# Nanobody variants against a Vibrio SinR family protein

The nanobody covered a largely helical surface of its target, a SinR family protein from Vibrio, where hydrophobic and aromatic side chains lay among polar and charged ones. All structures and changes in binding described here were computed rather than measured.

Target sequence: MAVYCVSYDLNSPGQKYEKVHEVLKNFSKWYHIMDSTWLISTHYNAIQIRDMISPYLDESDKMFVSRVNEYSGWLTADEWAWLSENV

Starting nanobody: EVQLLESGGGEVQPGGSLRLSCAASGFTFSDYIMSWYRQAPGKQREWVSTIAPDGMTLWAESVKGRFTISRDNAKNTLYLQMSSLRAEDTAVYYCAKPSSSPGAPVSLSRGYWGQGTLVTVKP

The two are predicted to dock like this:
């Protein structure tokens, strides 16, 4: 299991957000940390995560998936707790 | 080299069933998420369904409940069981492997395709 940060920028989003959210919520542990940024804990790798989401994206959209090894930020207590438990 | 060979297409009556197969070679099949796409005449290619190595599946709304995707990792084969077929399902169906490259351009991010197999649902 590893933690990944998934961030996206969707143009003309419509129903795309809803579909992307459905995929992200299928991971065993997740946290919707910012409007377009999710943390997920999974055994899938970054390329596999990309490919689960990409069917809902078009050429105008962006998505970035990175593995979280070291982290810091300006976050709430609940967000820090999730990171401490899962990273 | 990556090779994907689709088969099982044909003509069928409305409400009928077909099972498509995709024989894969040239890569470690069990490491990859695999997908089916389709392209109707005069239309853009559209995503149908995706299956992860461990069996997790995703579906396009238009086929949900009617199609079943499966895989046999030992035989390097991807399947699509289609039932309750409709005229709107008439298309060339493609097996797809995602790109191995983490940095592939968006236009190439869906990876590699086979030659396709034609499914025709008679009016």
């Amino acid at each position: 299991m590893a933690v990944y940060c998934v961030s996206y920028d969707l143009n003309s989003p419509g129903q795309k957000y809803e579909k992307v959210h459905e995929v992200l919520k299928n991971f065993s542990k997740w946290y919707h940390i910012m409007d377009s940024t999710w943390l997920i804990s999974t055994h899938y790798n970054a390329i596999q995560i990309r490919d689960m989401i990409s069917p809902y994206l078009d050429e105008s959209d962006k998505m970035f998936v990175s593995r979280v090894n070291e982290y810091s930020g300006w976050l709430t207590a609940d967000e820090w707790a999730w990171l401490s438990e899962n990273v | 080299e990556v090779q994907l060979l689709e088969s099982g297409g044909g003509e069928v009556q409305p409400g009928g069933s077909l099972r498509l197969s995709c024989a894969a070679s040239g890569f470690t099949f069990s490491d990859y998420i695999m997908s089916w796409y389709r392209q109707a005449p005069g239309k853009q290619r559209e995503w149908v369904s995706t299956i992860a190595p461990d069996g997790m599946t995703l579906w396009a709304e238009s086929v949900k409940g009617r199609f079943t995707i499966s895989r046999d990792n030992a035989k390097n084969t991807l399947y699509l069981q289609m039932s309750s077929l409709r005229a709107e399902d008439t298309a060339v169906y493609y097996c797809a492997k995602p790109s191995s490259s983490p940095g592939a351009p968006v236009s190439l991010s869906r990876g590699y395709w086979g030659q396709g197999t034609l499914v025709t649902v008679k009016p």

Numbering is sequential along each chain and follows no antibody scheme. Initially, the binder's CDR1 met target Gln48 and Met52, its CDR2 spread around Tyr44 and Met52, and its CDR3 reached Ile47, Arg50, Asp51 and Glu59. Each step was made from, and compared with, the best design so far.

## Step 1: L58I

L58I, in CDR2, was predicted to be beneficial and was carried forward. Leucine had contacted target Val23 and Met52, whereas isoleucine lay against Met52 and Tyr56. Branching closer to the backbone may have fitted this hydrophobic patch better.

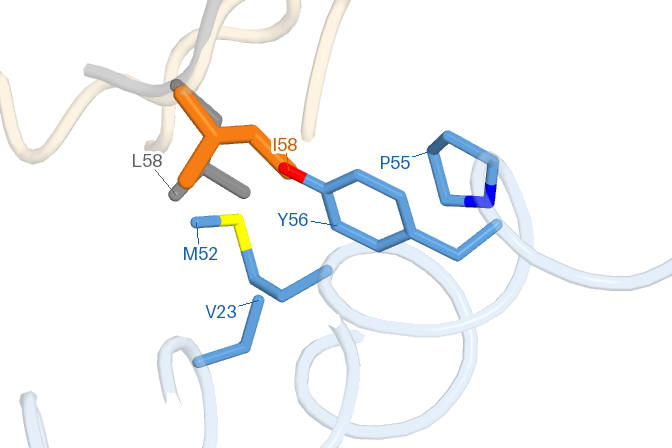
L58I, with the old side chain gray, the new one orange, and target Val23, Met52, Pro55 and Tyr56 blue. Only one of the repeated predictions is pictured each time, with dashes for its possible hydrogen bonds; the text counts only contacts that most of the models share.

## Step 2: I58N

I58N was predicted to be deleterious, so Ile58 stayed. The variant could not be placed reliably, but a polar amide was probably a poor substitute for hydrocarbon against target Met52 and Tyr56.

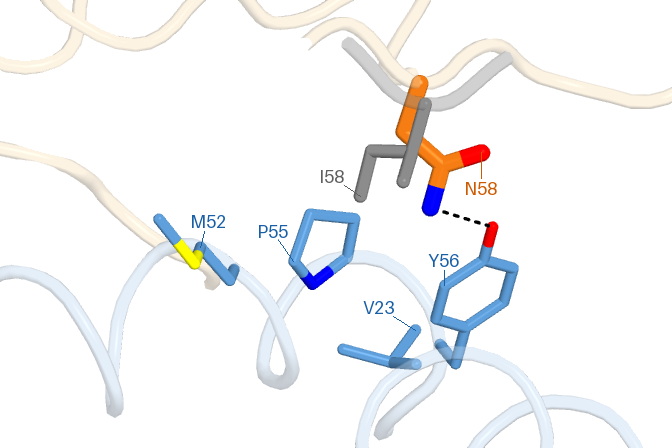
I58N beside target Val23, Met52, Pro55 and Tyr56.

## Step 3: I58W/W59T/P98K

Together, I58W/W59T/P98K were predicted to be strongly deleterious and were dropped. They added bulk beside target Met52, removed a CDR2 tryptophan that grazed target Tyr56, and replaced a rigid CDR3 proline resting on target Asp51. Crowding or a looser loop may have contributed, though no dependable structure emerged.

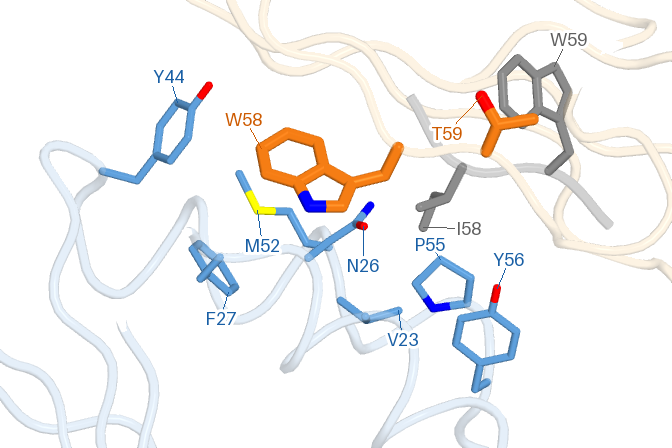
I58W/W59T with target residues including Met52, Pro55 and Tyr56.

## Step 4: I33V/I58R/P98A

I33V/I58R/P98A was predicted to be strongly deleterious and was not kept. In CDR1, Ile33 had contacted target Gln48, Asp51 and Met52. Binder positions 33 and 98 both shrank, while position 58 brought a charge to a hydrophobic patch. The new contacts were uncertain, and no edit could be singled out.

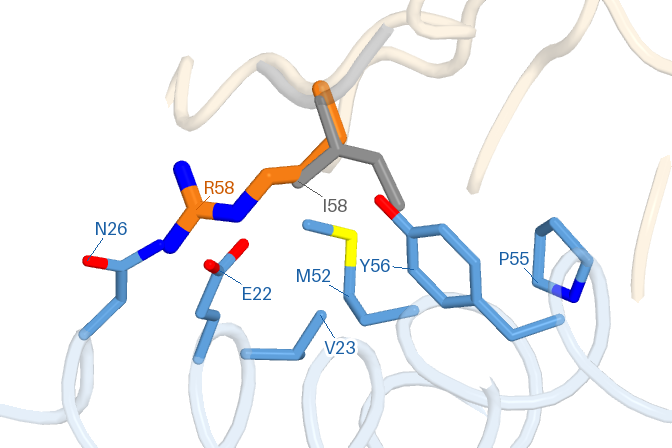
I58R, overlaid on the earlier pose, near target Glu22, Met52 and Tyr56.

## Step 5: I33L/I58E/P98L

The prediction for I33L/I58E/P98L was strongly deleterious, and it was set aside. No reliable pose was found. Burying a carboxylate beside target Met52 could have been costly, as could reshaping two binder side chains that had met target Asp51.

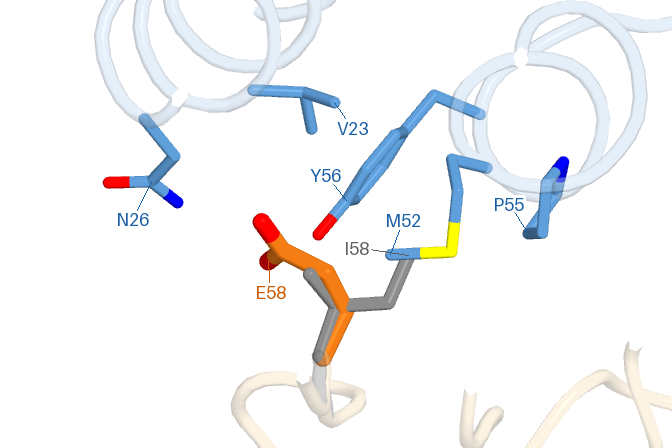
I58E, overlaid on the earlier pose, near target Val23, Met52 and Tyr56.

## Step 6: I58M/S99Y/S101E

I58M/S99Y/S101E was predicted to be deleterious and was discarded. Both CDR3 serines had hydrogen-bonded to target Arg50 through the backbone. Larger residues may have disturbed that loop, or flexible methionine may have fitted less well than isoleucine; the uncertain pose left this open.

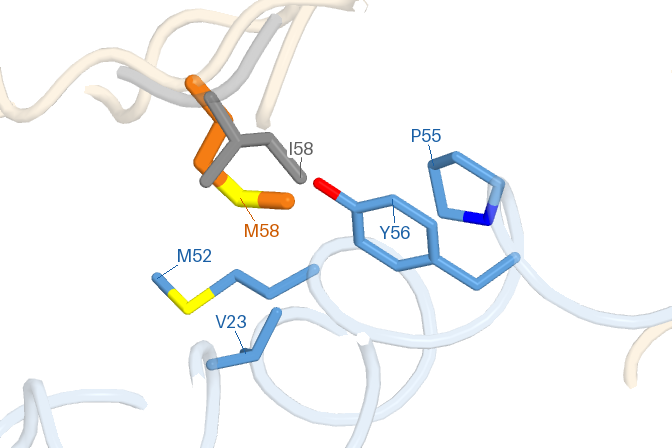
I58M beside target Val23, Met52, Pro55 and Tyr56.

## Step 7: I33W/T50L/A52V

Predicted to be strongly deleterious, I33W/T50L/A52V was not retained. In CDR2, Thr50 had skimmed target Asp51, Met52 and Pro55, and Ala52 had rested on target Tyr44. All three edits added volume near the middle of the interface, suggesting crowding, although the variant had no trustworthy placement.

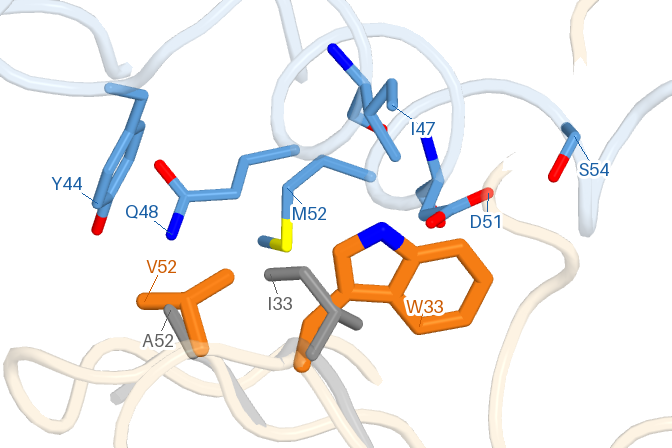
I33W/A52V, overlaid on the earlier pose, near target Tyr44, Gln48, Asp51 and Met52.

## Step 8: M56W

M56W, in CDR2, was predicted to be neutral, and methionine remained. Both side chains contacted target Asn26 and Met52, but tryptophan reached Val23 in place of Tyr44, apparently an even trade of nonpolar contact.

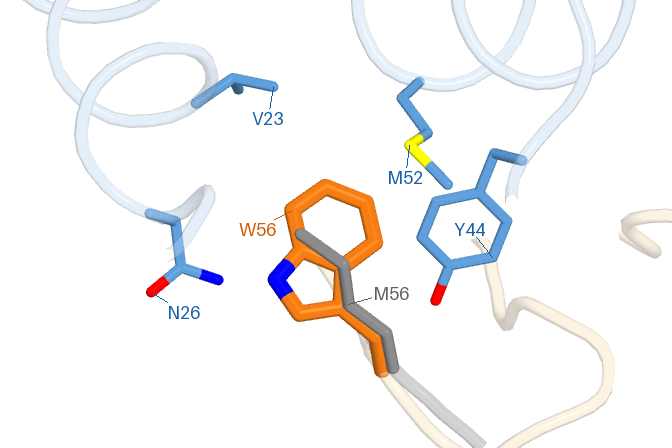
M56W with target Val23, Asn26, Tyr44 and Met52.

## Step 9: A52V/M56F/I58L

A52V/M56F/I58L was predicted to be deleterious and was dropped. It enlarged the binder's Ala52 and made Met56 aromatic, both beside target Tyr44, while restoring the less favored Leu58. That reversal plausibly contributed, but the new contacts could not be established.

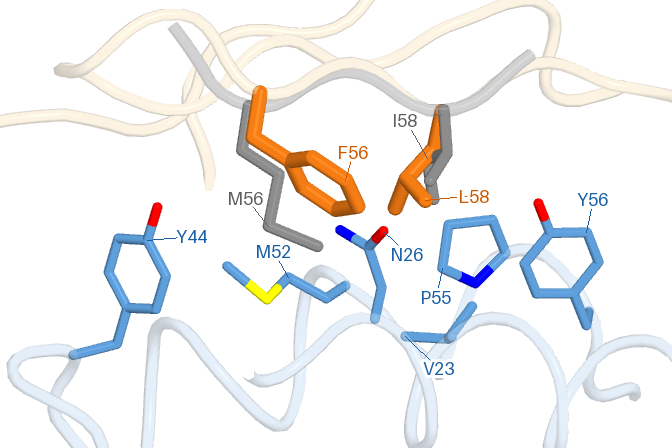
M56F/I58L with target residues including Tyr44, Met52 and Tyr56.

## Step 10: I33P/I58L/V106P

I33P/I58L/V106P was predicted to be strongly deleterious, leaving the best design so far unchanged. In CDR3, Val106 had only brushed target Glu59. Proline restricts the backbone and may have distorted CDR1, adding to the cost of Leu58, but there was no reliable structure to check.

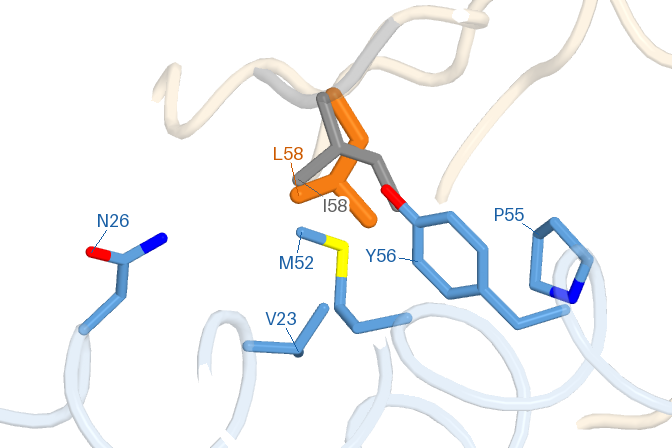
I58L, overlaid on the earlier pose, near target Val23, Met52 and Tyr56.

## Step 11: I33V/G103F/V106P

I33V/G103F/V106P was predicted to be strongly beneficial, and all three edits were carried forward. Binder Val33 kept the contacts with target Gln48, Asp51 and Met52, while Pro106 settled against target Glu59 more closely than valine had. Position 103 in CDR3 made no consistent target contact before or after.

Elsewhere, binder Ala52 gained contact with target Met52, and binder Ile58 with target Val23. A smaller residue at 33 and a stiffer CDR3 may have allowed closer seating, though their effects were not separated.

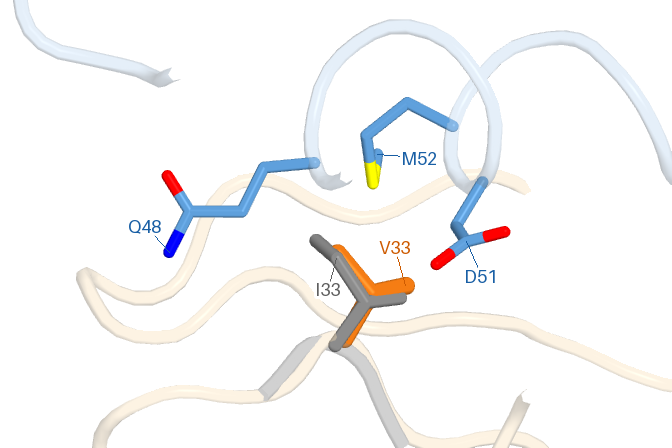
I33V with target Gln48, Asp51 and Met52.

## Step 12: A104I/S107G/G111W

The CDR3 edits A104I/S107G/G111W were predicted to be beneficial and were kept. Ile104 lay against target Arg50, which alanine had only grazed, perhaps using the hydrocarbon part of the arginine. Position 107 still brushed target Glu59, and Trp111 gained a light contact with target Ser54. Any of the three could have contributed.

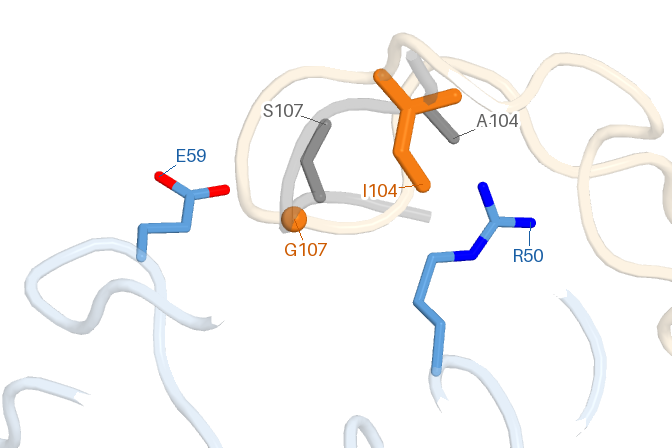
A104I/S107G with target Arg50 and Glu59.

## Step 13: W59Y/S101F/G107E

W59Y/S101F/G107E was predicted to be strongly deleterious and was rejected. Tyr59 still grazed target Tyr56, and Phe101 kept the backbone bond to target Arg50. Glu107 lost touch with target Glu59, possibly through charge repulsion.

The binder also lost contacts from Ile58 to target Pro55 and from Ile104 to target Arg50, plus a salt bridge from framework Glu61 to target Lys19, suggesting a wider shift.

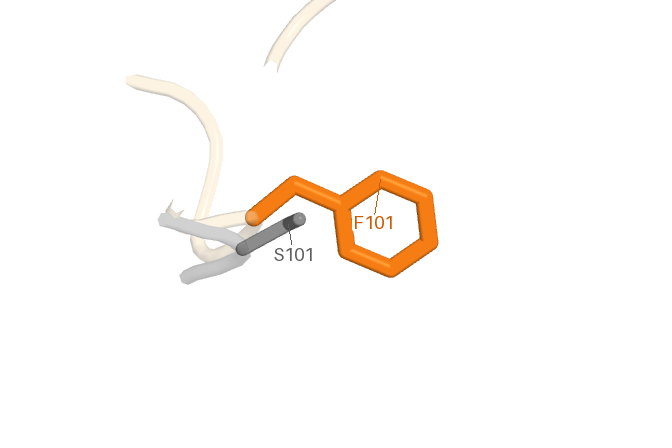
S101F, with no target residue close enough to draw.

## Step 14: D54G/S99T/P102Y

A deleterious effect was predicted for D54G/S99T/P102Y, which was not kept. In CDR2, Asp54 had hydrogen-bonded to target His43 and Tyr44 and lain against the latter; glycine offered only a backbone bond to Tyr44. Thr99 and Tyr102 preserved the contacts with target Arg50 and Ile47, respectively. Binder Met56 exchanged target Tyr44 for Val23, and Pro106 lost its packing against target Glu59. Reduced contact around Tyr44 was one plausible cause.

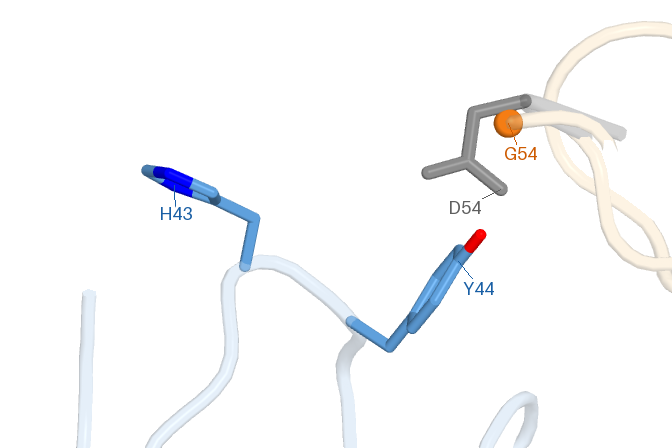
D54G with target His43 and Tyr44.

## Step 15: S100T

S100T, in CDR3, was predicted to be strongly deleterious, so serine stayed. Both residues merely skimmed target Ile47, which did not explain the result. However, binder Ile58, Ile104 and Pro106 lost their packing against target Pro55, Arg50 and Glu59, respectively. The added methyl group may have altered the loop's shape.

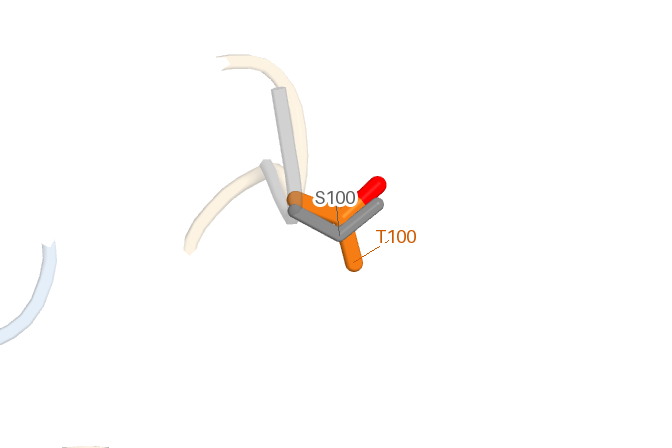
S100T, with no target residue near enough to show.

## Step 16: S99D/S100F/I104A

S99D/S100F/I104A was predicted to be deleterious and was discarded. Asp99 kept the backbone bond to target Arg50, and Phe100, despite its size, still only brushed target Ile47. Ala104 gave up most of isoleucine's contact with Arg50, a possible but unisolated cause.

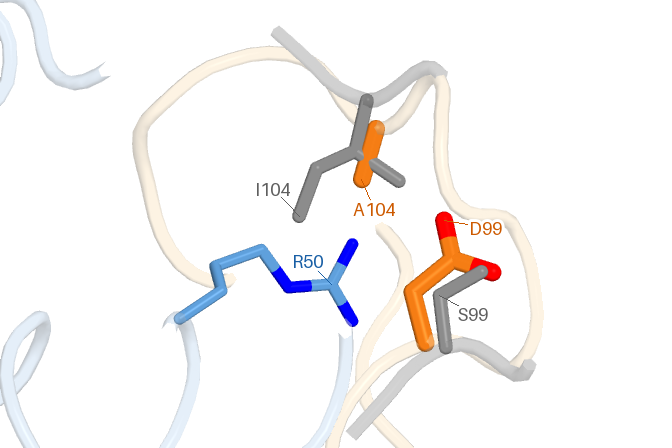
S99D/I104A with target Arg50.

## I33V/L58I/G103F/A104I/V106P/S107G/G111W

The best design overall combined the edits of steps 1, 11 and 12. Together they were predicted to be strongly beneficial relative to the start, and the interface was modelled with confidence.

Final nanobody: EVQLLESGGGEVQPGGSLRLSCAASGFTFSDYVMSWYRQAPGKQREWVSTIAPDGMTIWAESVKGRFTISRDNAKNTLYLQMSSLRAEDTAVYYCAKPSSSPFIPPGLSRWYWGQGTLVTVKP

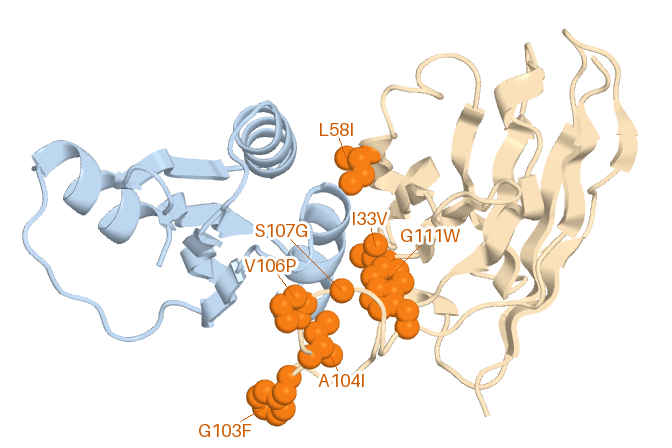
The final complex, with the target pale blue, the binder pale orange, and side chains differing from the start as orange spheres.

## What this target wants from a binder

The predictions favored compact hydrophobic side chains around target Met52: isoleucine at binder position 58, accompanied by Val33 and Ala52. Framework Trp47 covered target Pro55 and Tyr56, while binder position 56 accepted methionine or tryptophan. Polar contacts came from binder Asp54 to target His43 and Tyr44, from binder Glu61 to target Lys19, and from backbone bonds linking binder Asp31 to target Gln48 and binder Ser99 and Ser101 to target Arg50.

The favored CDR3 kept Ser100 and placed nonpolar Pro98, Pro102, Ile104 and Pro106 against the target. Phe103, Gly107 and Trp111 arrived in beneficial combinations, and their separate value remained unknown.

The predictions most directly disfavored asparagine at binder position 58 and threonine at 100. On the weaker evidence of combined edits, they also argued against charge at 58, added bulk at 33, 50 and 52, and replacing Asp54 or Pro98.